Scientist: The surface this nanobody covers is a set of strands, with flanking helices and loops, on a recombinase family protein from Bacillaceae.

The target, possibly one domain of that protein, is: MENQEIRAAIYCRTTANNYINLYDQQQKLKKYTNKMGITQIEIFQDMVNSQSFKNRPALNQLLQLTYEKQFDVVIIDSLSRISRYVKECEKICNELYKNNVTLIVHDLICGGSLYE

The starting nanobody is: QVQLQESGGGLVQAGGSLRLSCTVSGRLFSHSIMGWFRQAAGKGREFVAAMIWRVGITYHTDSVKGRFTISKDSAKNTMYLQMNSLKPEDTAVYYCAHADSSIFNVNPEDFDNWGQGTQVTVSS

In silico complex, binder last:
């Protein structure tokens, strides 16, 4: 029986001092991760101010851990949580692809053709 | 490059079961997303279930959750859809589909390769 334990990282990000939004994001993503049958979850979160969006230590740690093959999937609320810039999103997605990590984007699942 | 062939459709009474198979020819990558979609007469293609091939993570649409189970046999390069407790509203042509993507998605427009389809008919 080849039953491999799936390792998931949840990444959340909000603006500084928006603790309620960060908590809501975390709870929503935990629910969807559990719905997929994933129980081994590690949570990474950043609170960034509007002037220093590149100061994202949890995202950087997460990306390093994916390079070290520590996760199978990364779960986020929307692509804007990893960057508002298309080129940076593409770069991050390419890094995940190269490291055999699948990105699960909650709003693509809930906002797609399944709903409308 | 990737070719898909469904089988296992047929006529079944309500409450019955069927197992669909999707045999894959060609190379599957660790990032392959495999999915089942269905299309009832006069309607668009509707997502049923999908899996991330390498890790076996699955997702099912709410209307089939608990009744349908997606699975795979990696040695046979085959994906399955076990359909239990079938209802007349499950009547449709069922398609398997493939995408090579780092992003998990359930929209039919994001799948690159499709099978020919297999008819499932559930009589009352």
């Amino acid at each position: 029986m080849e039953n491999q334990e799936i390792r998931a990282a949840i990444y959340c990000r909000t603006t500084a001092n928006n603790y309620i939004n960060l908590y809501d994001q975390q709870q929503k993503l935990k629910k969807y991760t559990n719905k997929m049958g994933i129980t081994q979850i590690e949570i990474f979160q950043d609170m960034v101010n509007s002037q220093s969006f590149k100061n994202r230590p949890a995202l950087n740690q997460l990306l390093q851990l994916t390079y070290e093959k520590q996760f199978d999937v990364v779960i986020i609320d929307s692509l804007s949580r990893i960057s508002r810039y298309v080129k940076e999103c593409e770069k991050i997605c390419n890094e995940l692809y190269k490291n055999n990590v699948t990105l699960i984007v909650h709003d693509l699942i809930c906002g797609g053709s399944l709903y409308e | 490059q990737v070719q898909l062939q469904e089988s296992g459709g047929g006529l079944v009474q309500a409450g019955g079961s069927l197992r669909l198979s999707c045999t894959v020819s060609g190379r599957l990558f660790s990032h392959s997303i495999m999915g089942w979609f269905r299309q009832a007469a006069g309607k668009g293609r509707e997502f049923v279930a999908a899996m991330i091939w390498r890790v076996g993570i699955t997702y099912h649409t709410d209307s089939v959750k608990g009744r349908f189970t997606i699975s795979k046999d990696s040695a046979k390069n085959t994906m399955y859809l076990q359909m239990n407790s079938l209802k007349p509203e499950d009547t449709a042509v069922y398609y398997c589909a493939h995408a090579d993507s780092s992003i998990f998605n359930v929209n039919p427009e994001d799948f690159d390769n499709w099978g020919q389809g297999t008819q499932v008919t559930v009589s009352s």

How do they meet?

Colleague: Every structure and change in binding here is a computed prediction, not an observation. Numbering runs sequentially along each chain, with no antibody scheme. The binder's CDR3 loop pairs backbone to backbone with the target strand at Leu103. CDR1 lies by target Tyr97 and Asn100, while CDR2 reaches from target Asp72 to a nonpolar patch around Met36.

Scientist: What does Ser102→Leu do in CDR3? The serine rests against target Tyr97 and makes a backbone hydrogen bond with target Leu103.

Colleague: It is predicted to be harmful, so the starting design remains the current lead. Leucine touches target Cys93 and Tyr97, but its backbone bond is gone, and binder Asp100 loses its hold on Tyr97. The larger side chain probably shifts the loop, at a cost that new contacts from binder Ile103 do not repay.

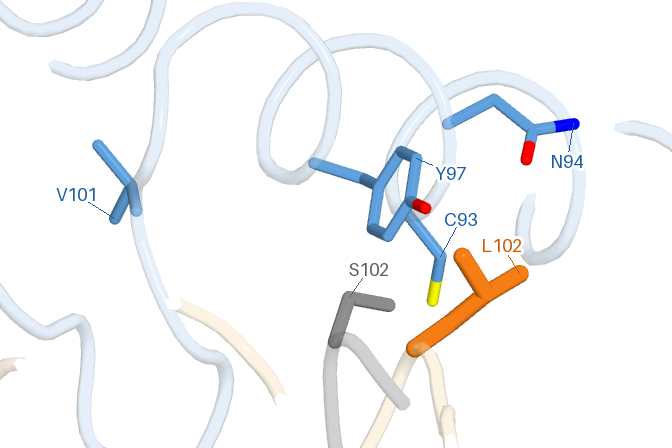
Ser102→Leu, with the old side chain gray, the new one orange, and target Cys93, Asn94, Tyr97 and Val101 blue. Dashes in these pictures mark polar contacts in a single prediction; the text follows the consensus of the predictions, so the two can differ.

Scientist: And Ile103→Arg next door? That isoleucine sits against target Cys93 and Leu103.

Colleague: Predicted binding is greatly reduced. The binder cannot be placed reliably, so its new contacts are unknown. A long, charged side chain presumably fits poorly in this nonpolar spot between helix and strand.

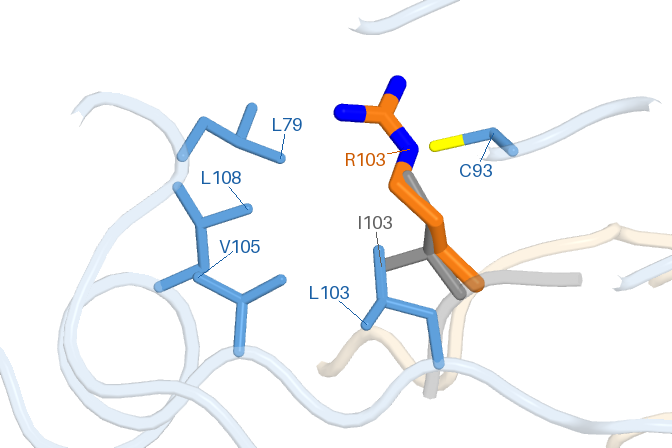
Ile103→Arg near target Leu79, Cys93, Leu103 and Val105.

Scientist: What about Phe104→Leu? This CDR3 ring contacts target Ile104 and Ile109, and its backbone bonds to target Leu103.

Colleague: That edit is predicted to be harmful. Leucine keeps the backbone bond and the Ile109 contact but misses target Ile104, and binder Ile57 parts from target Val73. It seems to fill the space less well than the ring.

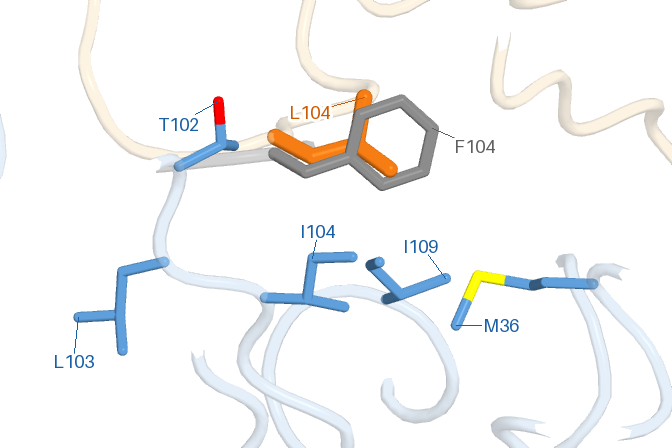
Phe104→Leu beside target Leu103, Ile104 and Ile109.

Scientist: Take His31→Trp + Arg54→Gln + Thr58→Ile. In CDR1, His31 touches target Tyr97 and Asn100 and bonds to Tyr97's backbone. In CDR2, Arg54 forms a salt bridge with target Asp72, and Thr58 grazes target Met36.

Colleague: Together they are predicted to be very harmful, and no dependable arrangement of the complex emerges. Losing the charge that pairs with Asp72 is a plausible cause, but this design cannot separate the edits.

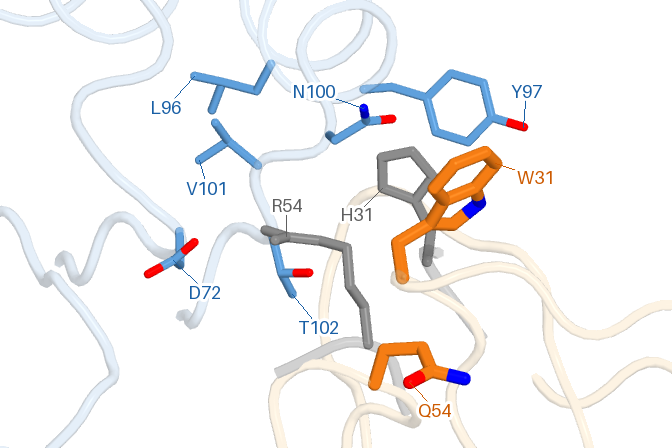
His31→Trp and Arg54→Gln with target Asp72, Tyr97 and Asn100.

Scientist: How does Tyr59→Arg fare? The CDR2 tyrosine lies against target Met36 and Ile109.

Colleague: Predicted binding is reduced. Arginine retains only Ile109, and binder Ile57 loses target Ile38 and Val73. A charged group may sit badly at the edge of this nonpolar patch and unsettle its neighbour.

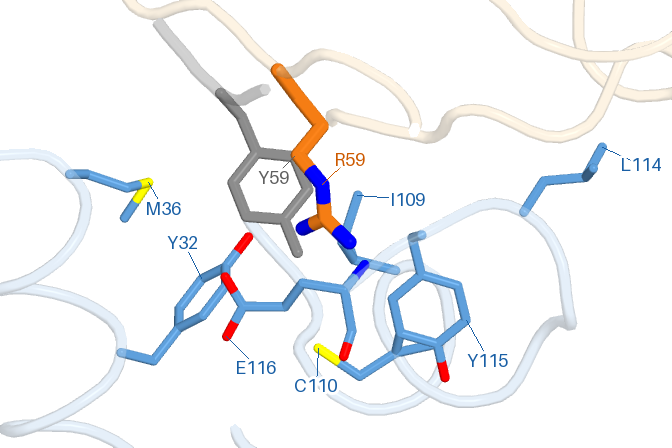
Tyr59→Arg near target Tyr32, Met36 and Ile109.

Scientist: What of His31→Asn, replacing the histidine that meets target Tyr97 and Asn100?

Colleague: It is predicted to be helpful, and this design becomes the current lead. Asparagine still touches Tyr97 and bonds to its backbone, though it gives up Asn100. A compact polar side chain may make that bond more comfortably, but the contacts alone do not explain the gain.

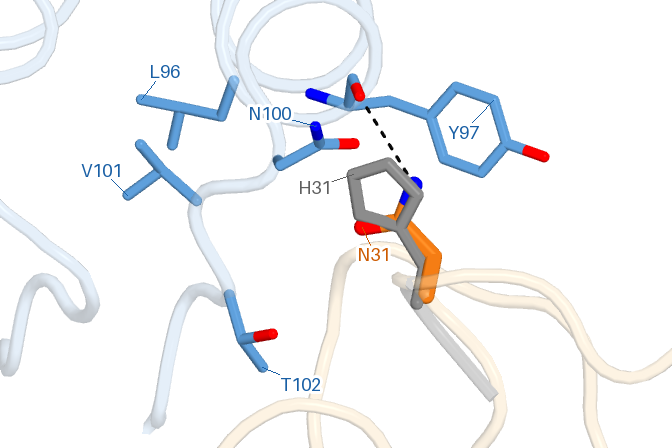
His31→Asn beside target Tyr97 and Asn100.

Scientist: With Asn31 carried forward, what does Phe104→Val do? The ring now reaches target Met36 as well as Ile104 and Ile109.

Colleague: It reduces predicted binding. Valine preserves the backbone bond and touches both target isoleucines, but neither it nor binder Tyr59 contacts Met36. As with leucine, being nonpolar appears insufficient without the ring's size and shape.

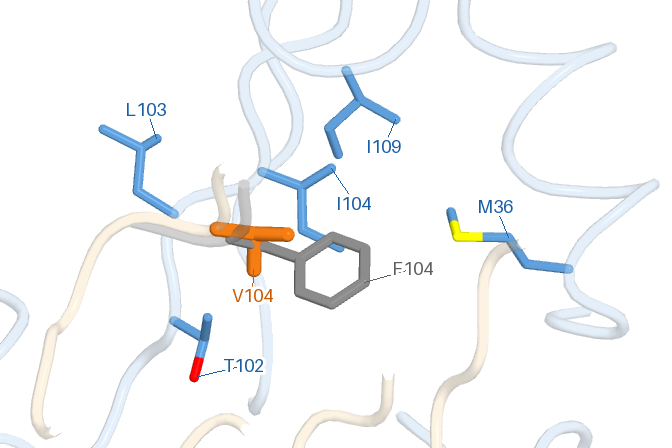
Phe104→Val among target Met36, Ile104 and Ile109.

Scientist: And Ser102→Ala? In the current lead, the serine bonds to the backbone of target Cys93, besides meeting Tyr97 and Leu103.

Colleague: Predicted binding is essentially unchanged, and the edit is not adopted. Alanine trades the Cys93 hydrogen bond for simple contact and keeps the rest, while binder Arg54 loses a bond to target Asn100's backbone. The hydroxyl looks dispensable, provided the side chain is small enough to allow backbone pairing.

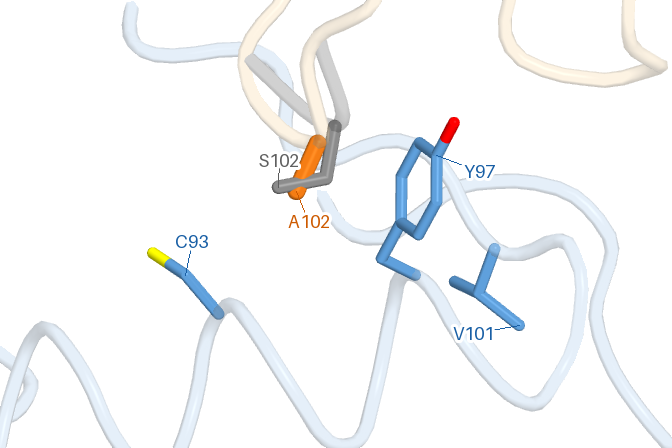
Ser102→Ala with target Cys93, Tyr97 and Val101.

Scientist: What happens with Ile103→Asp, where the isoleucine contacts target Cys93 and Leu103?

Colleague: It is predicted to be very harmful, leaving the binder's position uncertain. Both charges fare badly here, which suggests the cost lies in stripping water from a charged group in nonpolar surroundings.

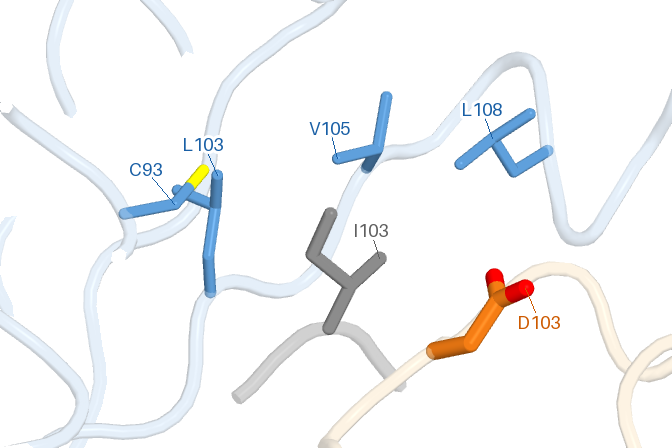
Ile103→Asp laid onto the earlier design's pose, near target Cys93, Leu103 and Val105.

Scientist: Consider Arg54→His. The arginine pairs with target Asp72 and bonds to the backbone of target Asn100.

Colleague: Predicted binding is sharply reduced. Histidine makes no lasting target contact. Binder Tyr59 also loses target Met36, and binder Asp100 its hydrogen bond to target Tyr97. Being shorter and mostly uncharged, histidine probably cannot replace the salt bridge.

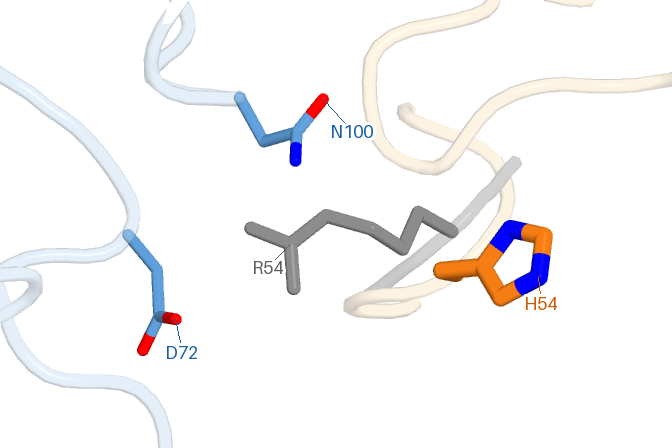
Arg54→His with target Asp72 and Asn100.

Scientist: And Arg54→Ala, starting from those same contacts?

Colleague: This too is predicted to be very harmful. Alanine holds nothing steadily, binder Asn31 loses its bond to target Tyr97, and binder Val55 and Ile57 leave target Asp72 and Met36, respectively. The arginine seems to anchor the surrounding loops.

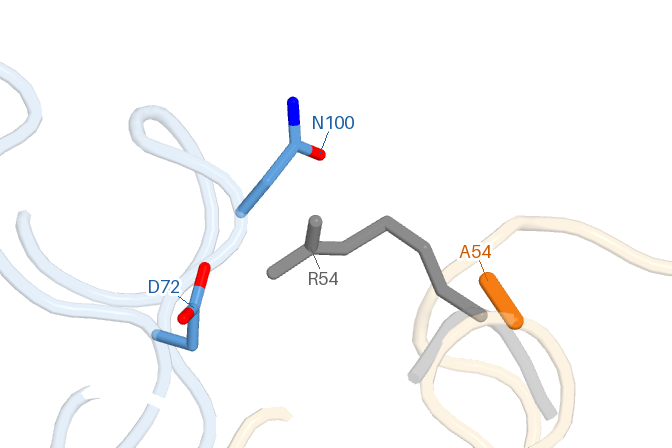
Arg54→Ala with target Asp72 and Asn100.

Scientist: What about Ser30→Thr + Ile52→Tyr + Phe104→Ile? Ser30 in CDR1 touches target Asn100, Ile52 in CDR2 touches target Thr102, and Phe104 covers target Met36, Ile104 and Ile109.

Colleague: Predicted binding is greatly reduced, with no trustworthy placement to inspect. Removing the ring is unfavourable in other designs, and tyrosine might crowd the target strand, but no single edit can be blamed.

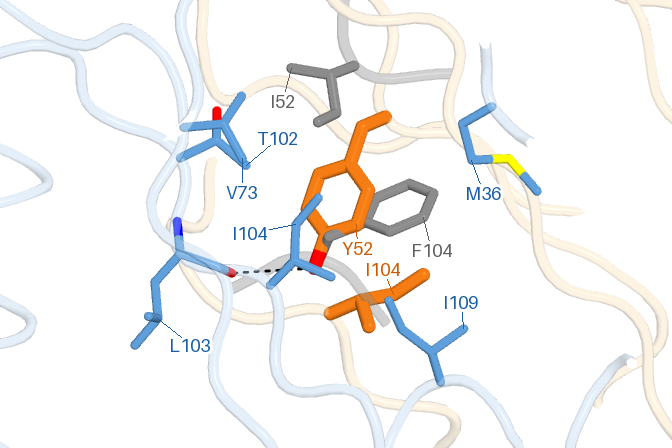
Phe104→Ile and Ile52→Tyr near target Met36, Thr102, Ile104 and Ile109.

Scientist: Within CDR3, how does Ser102→Thr + Phe104→Glu + Asn105→Ser do? Ser102 and Phe104 both pair with target Leu103's backbone, while Asn105 only brushes target Leu108.

Colleague: The combination is predicted to be very harmful, and the geometry of the complex is unresolved. Glutamate in the ring's nonpolar site is a reasonable suspect, although the other edits may contribute.

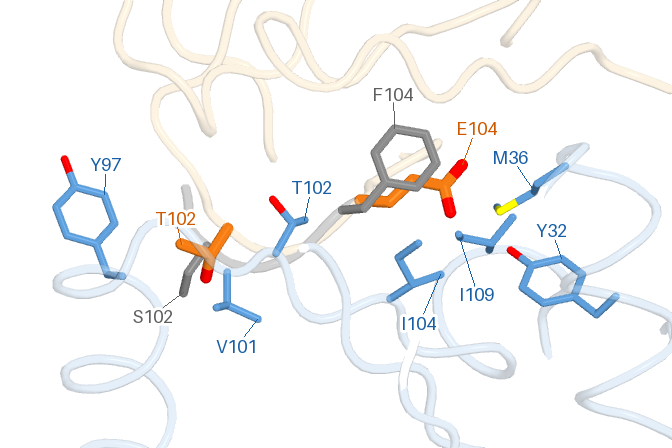
Phe104→Glu and Ser102→Thr laid onto the earlier design's pose, near target Met36, Tyr97, Ile104 and Ile109.

Scientist: Take Ile57→Trp + Tyr59→Val + Ser102→Ala. In CDR2, Ile57 contacts target Ile6, Met36, Ile38 and Val73, and Tyr59 contacts target Met36 and Ile109. Ser102 meets target Cys93, Tyr97 and Leu103.

Colleague: Predicted binding is improved, so all three edits join Asn31 in the current lead. Tryptophan keeps target Ile6, Met36 and Ile38 and exchanges Val73 for Ile104. Valine only skims the surface, alanine preserves the backbone pairing, and binder Asn31 loses its hydrogen bond. Since the alanine edit alone is neutral, the CDR2 pair probably supplies the gain, perhaps with valine making room for a broad ring on the nonpolar patch. Neither is tested alone.

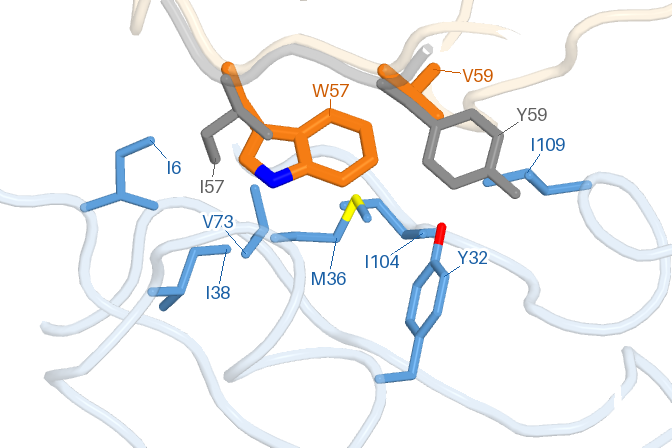
Ile57→Trp and Tyr59→Val among target Ile6, Tyr32, Met36, Ile38, Ile104 and Ile109.

Scientist: What does Phe111→Tyr do? That CDR3 phenylalanine has no persistent contact with the target.

Colleague: It is predicted to be helpful and enters the current lead. Tyrosine has no persistent contact either, but binder Asn31 regains its bond to target Tyr97's backbone, and binder Val59 settles against target Ile109. An indirect effect on loop shape is possible, though the mechanism is unclear.

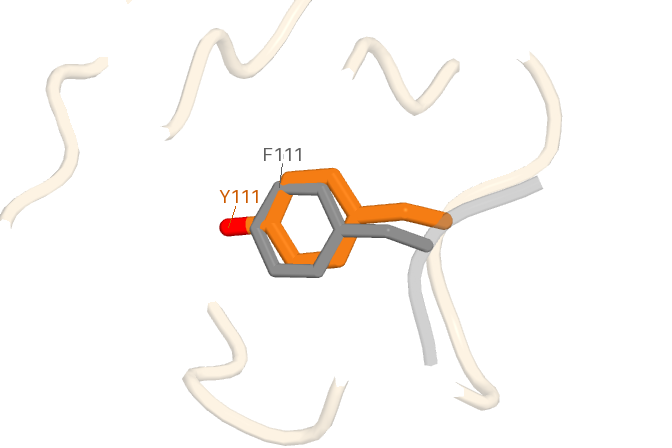
Phe111→Tyr, with no target residue close enough to be drawn.

Scientist: And Asn105→Ile, at the CDR3 residue that lightly touches target Leu108?

Colleague: Predicted binding is greatly reduced, and the binder has no reliable position. So faint a contact does not explain the loss. Asparagine may support a loop conformation that branched isoleucine adopts poorly.

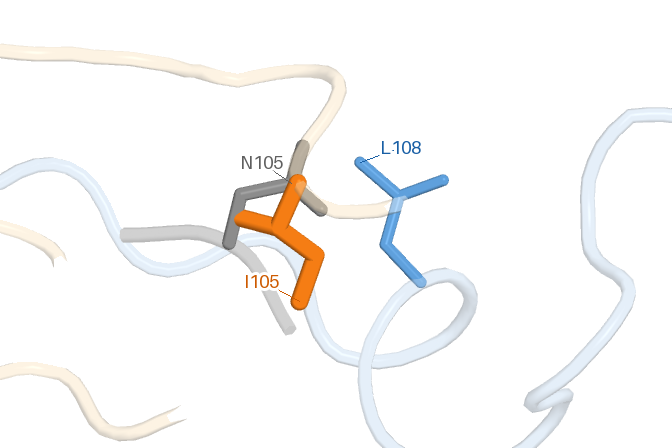
Asn105→Ile beside target Leu108.

Scientist: How about Ala99→Val? This CDR3 alanine does not consistently touch the target.

Colleague: The edit is predicted to be harmless, but brings no gain and is not kept. Valine also stays off the target, and binder Val59 loses target Ile109. There seems to be room for a little more bulk here.

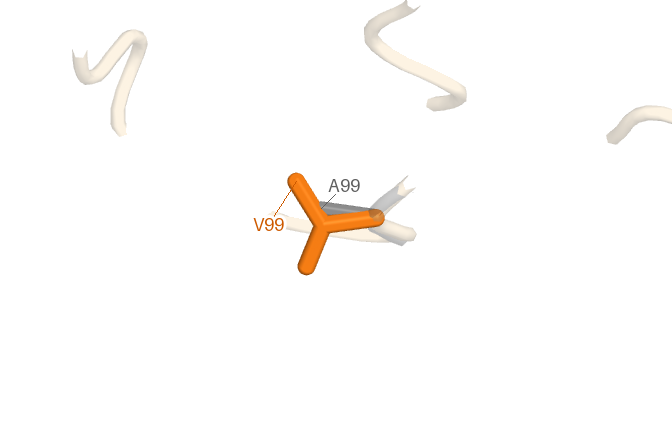
Ala99→Val, with no target residue near enough to be drawn.

Scientist: What about Ile103→Tyr, replacing the isoleucine against target Cys93 and Leu103?

Colleague: It is predicted to be harmful. Tyrosine keeps Leu103 but loses Cys93, and a new bond from binder Arg54 to target Asp72's backbone does not compensate. The site apparently accepts a ring more readily than a charge, yet suits compact isoleucine better.

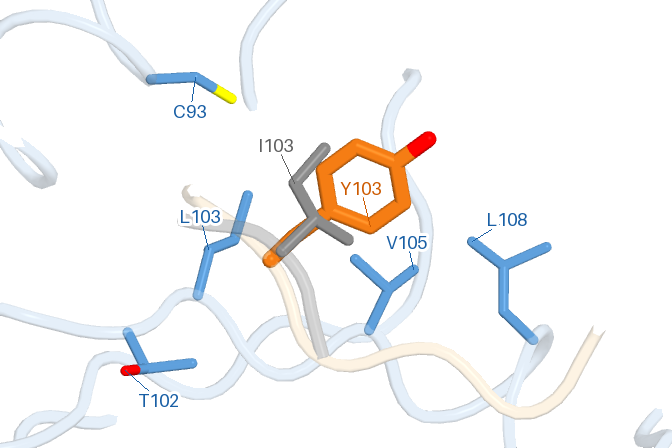
Ile103→Tyr near target Cys93, Leu103 and Val105.

Scientist: And Asn107→Ser, at another CDR3 residue without a stable target contact?

Colleague: Predicted binding is about unchanged, so the current lead stands. Serine likewise holds nothing. Binder Arg54 gains a bond to target Asp72's backbone while binder Val59 loses target Ile109, shifts that seem to matter little.

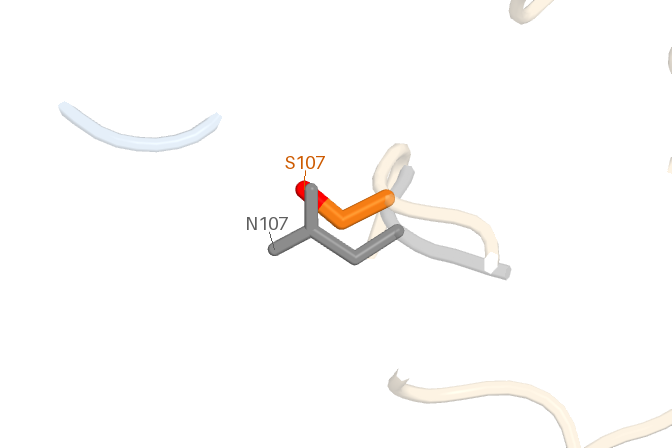
Asn107→Ser, with no target residue close enough to be drawn.

Scientist: Which design comes out best overall?

Colleague: The one carrying His31→Asn + Ile57→Trp + Tyr59→Val + Ser102→Ala + Phe111→Tyr. Its predicted binding is greatly improved over the start, and its interface is modelled with confidence.

Its sequence is: QVQLQESGGGLVQAGGSLRLSCTVSGRLFSNSIMGWFRQAAGKGREFVAAMIWRVGWTVHTDSVKGRFTISKDSAKNTMYLQMNSLKPEDTAVYYCAHADSAIFNVNPEDYDNWGQGTQVTVSS

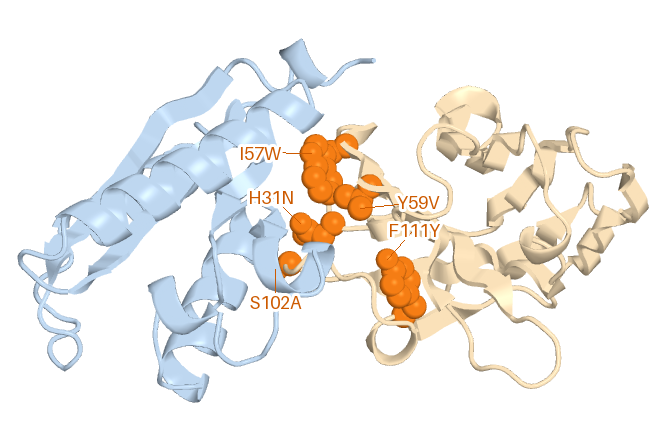
The whole final complex, with the target pale blue, the binder pale orange, and side chains that differ from the start as orange spheres.

Scientist: What does this target want from a binder?

Colleague: The predictions favor a CDR3 that pairs with the backbone of target Leu103. That goes with a small residue at binder position 102, isoleucine at 103 against target Cys93 and Leu103, and phenylalanine at 104 over target Ile104 and Ile109.

In CDR2, they favor Arg54 for its salt bridge to target Asp72, and Trp57 together with the smaller Val59 on the nonpolar patch around target Met36. In CDR1, they favor a compact hydrogen-bonding residue, Asn31, beside target Tyr97. Binder Asn105 and Tyr111 are also preferred despite little or no direct contact, so such residues are not automatically free to change.

They disfavor charge at binder positions 59 and 103, a bulky residue at 102, tyrosine at 103, smaller side chains in place of the ring at 104, and any loss of the arginine at 54.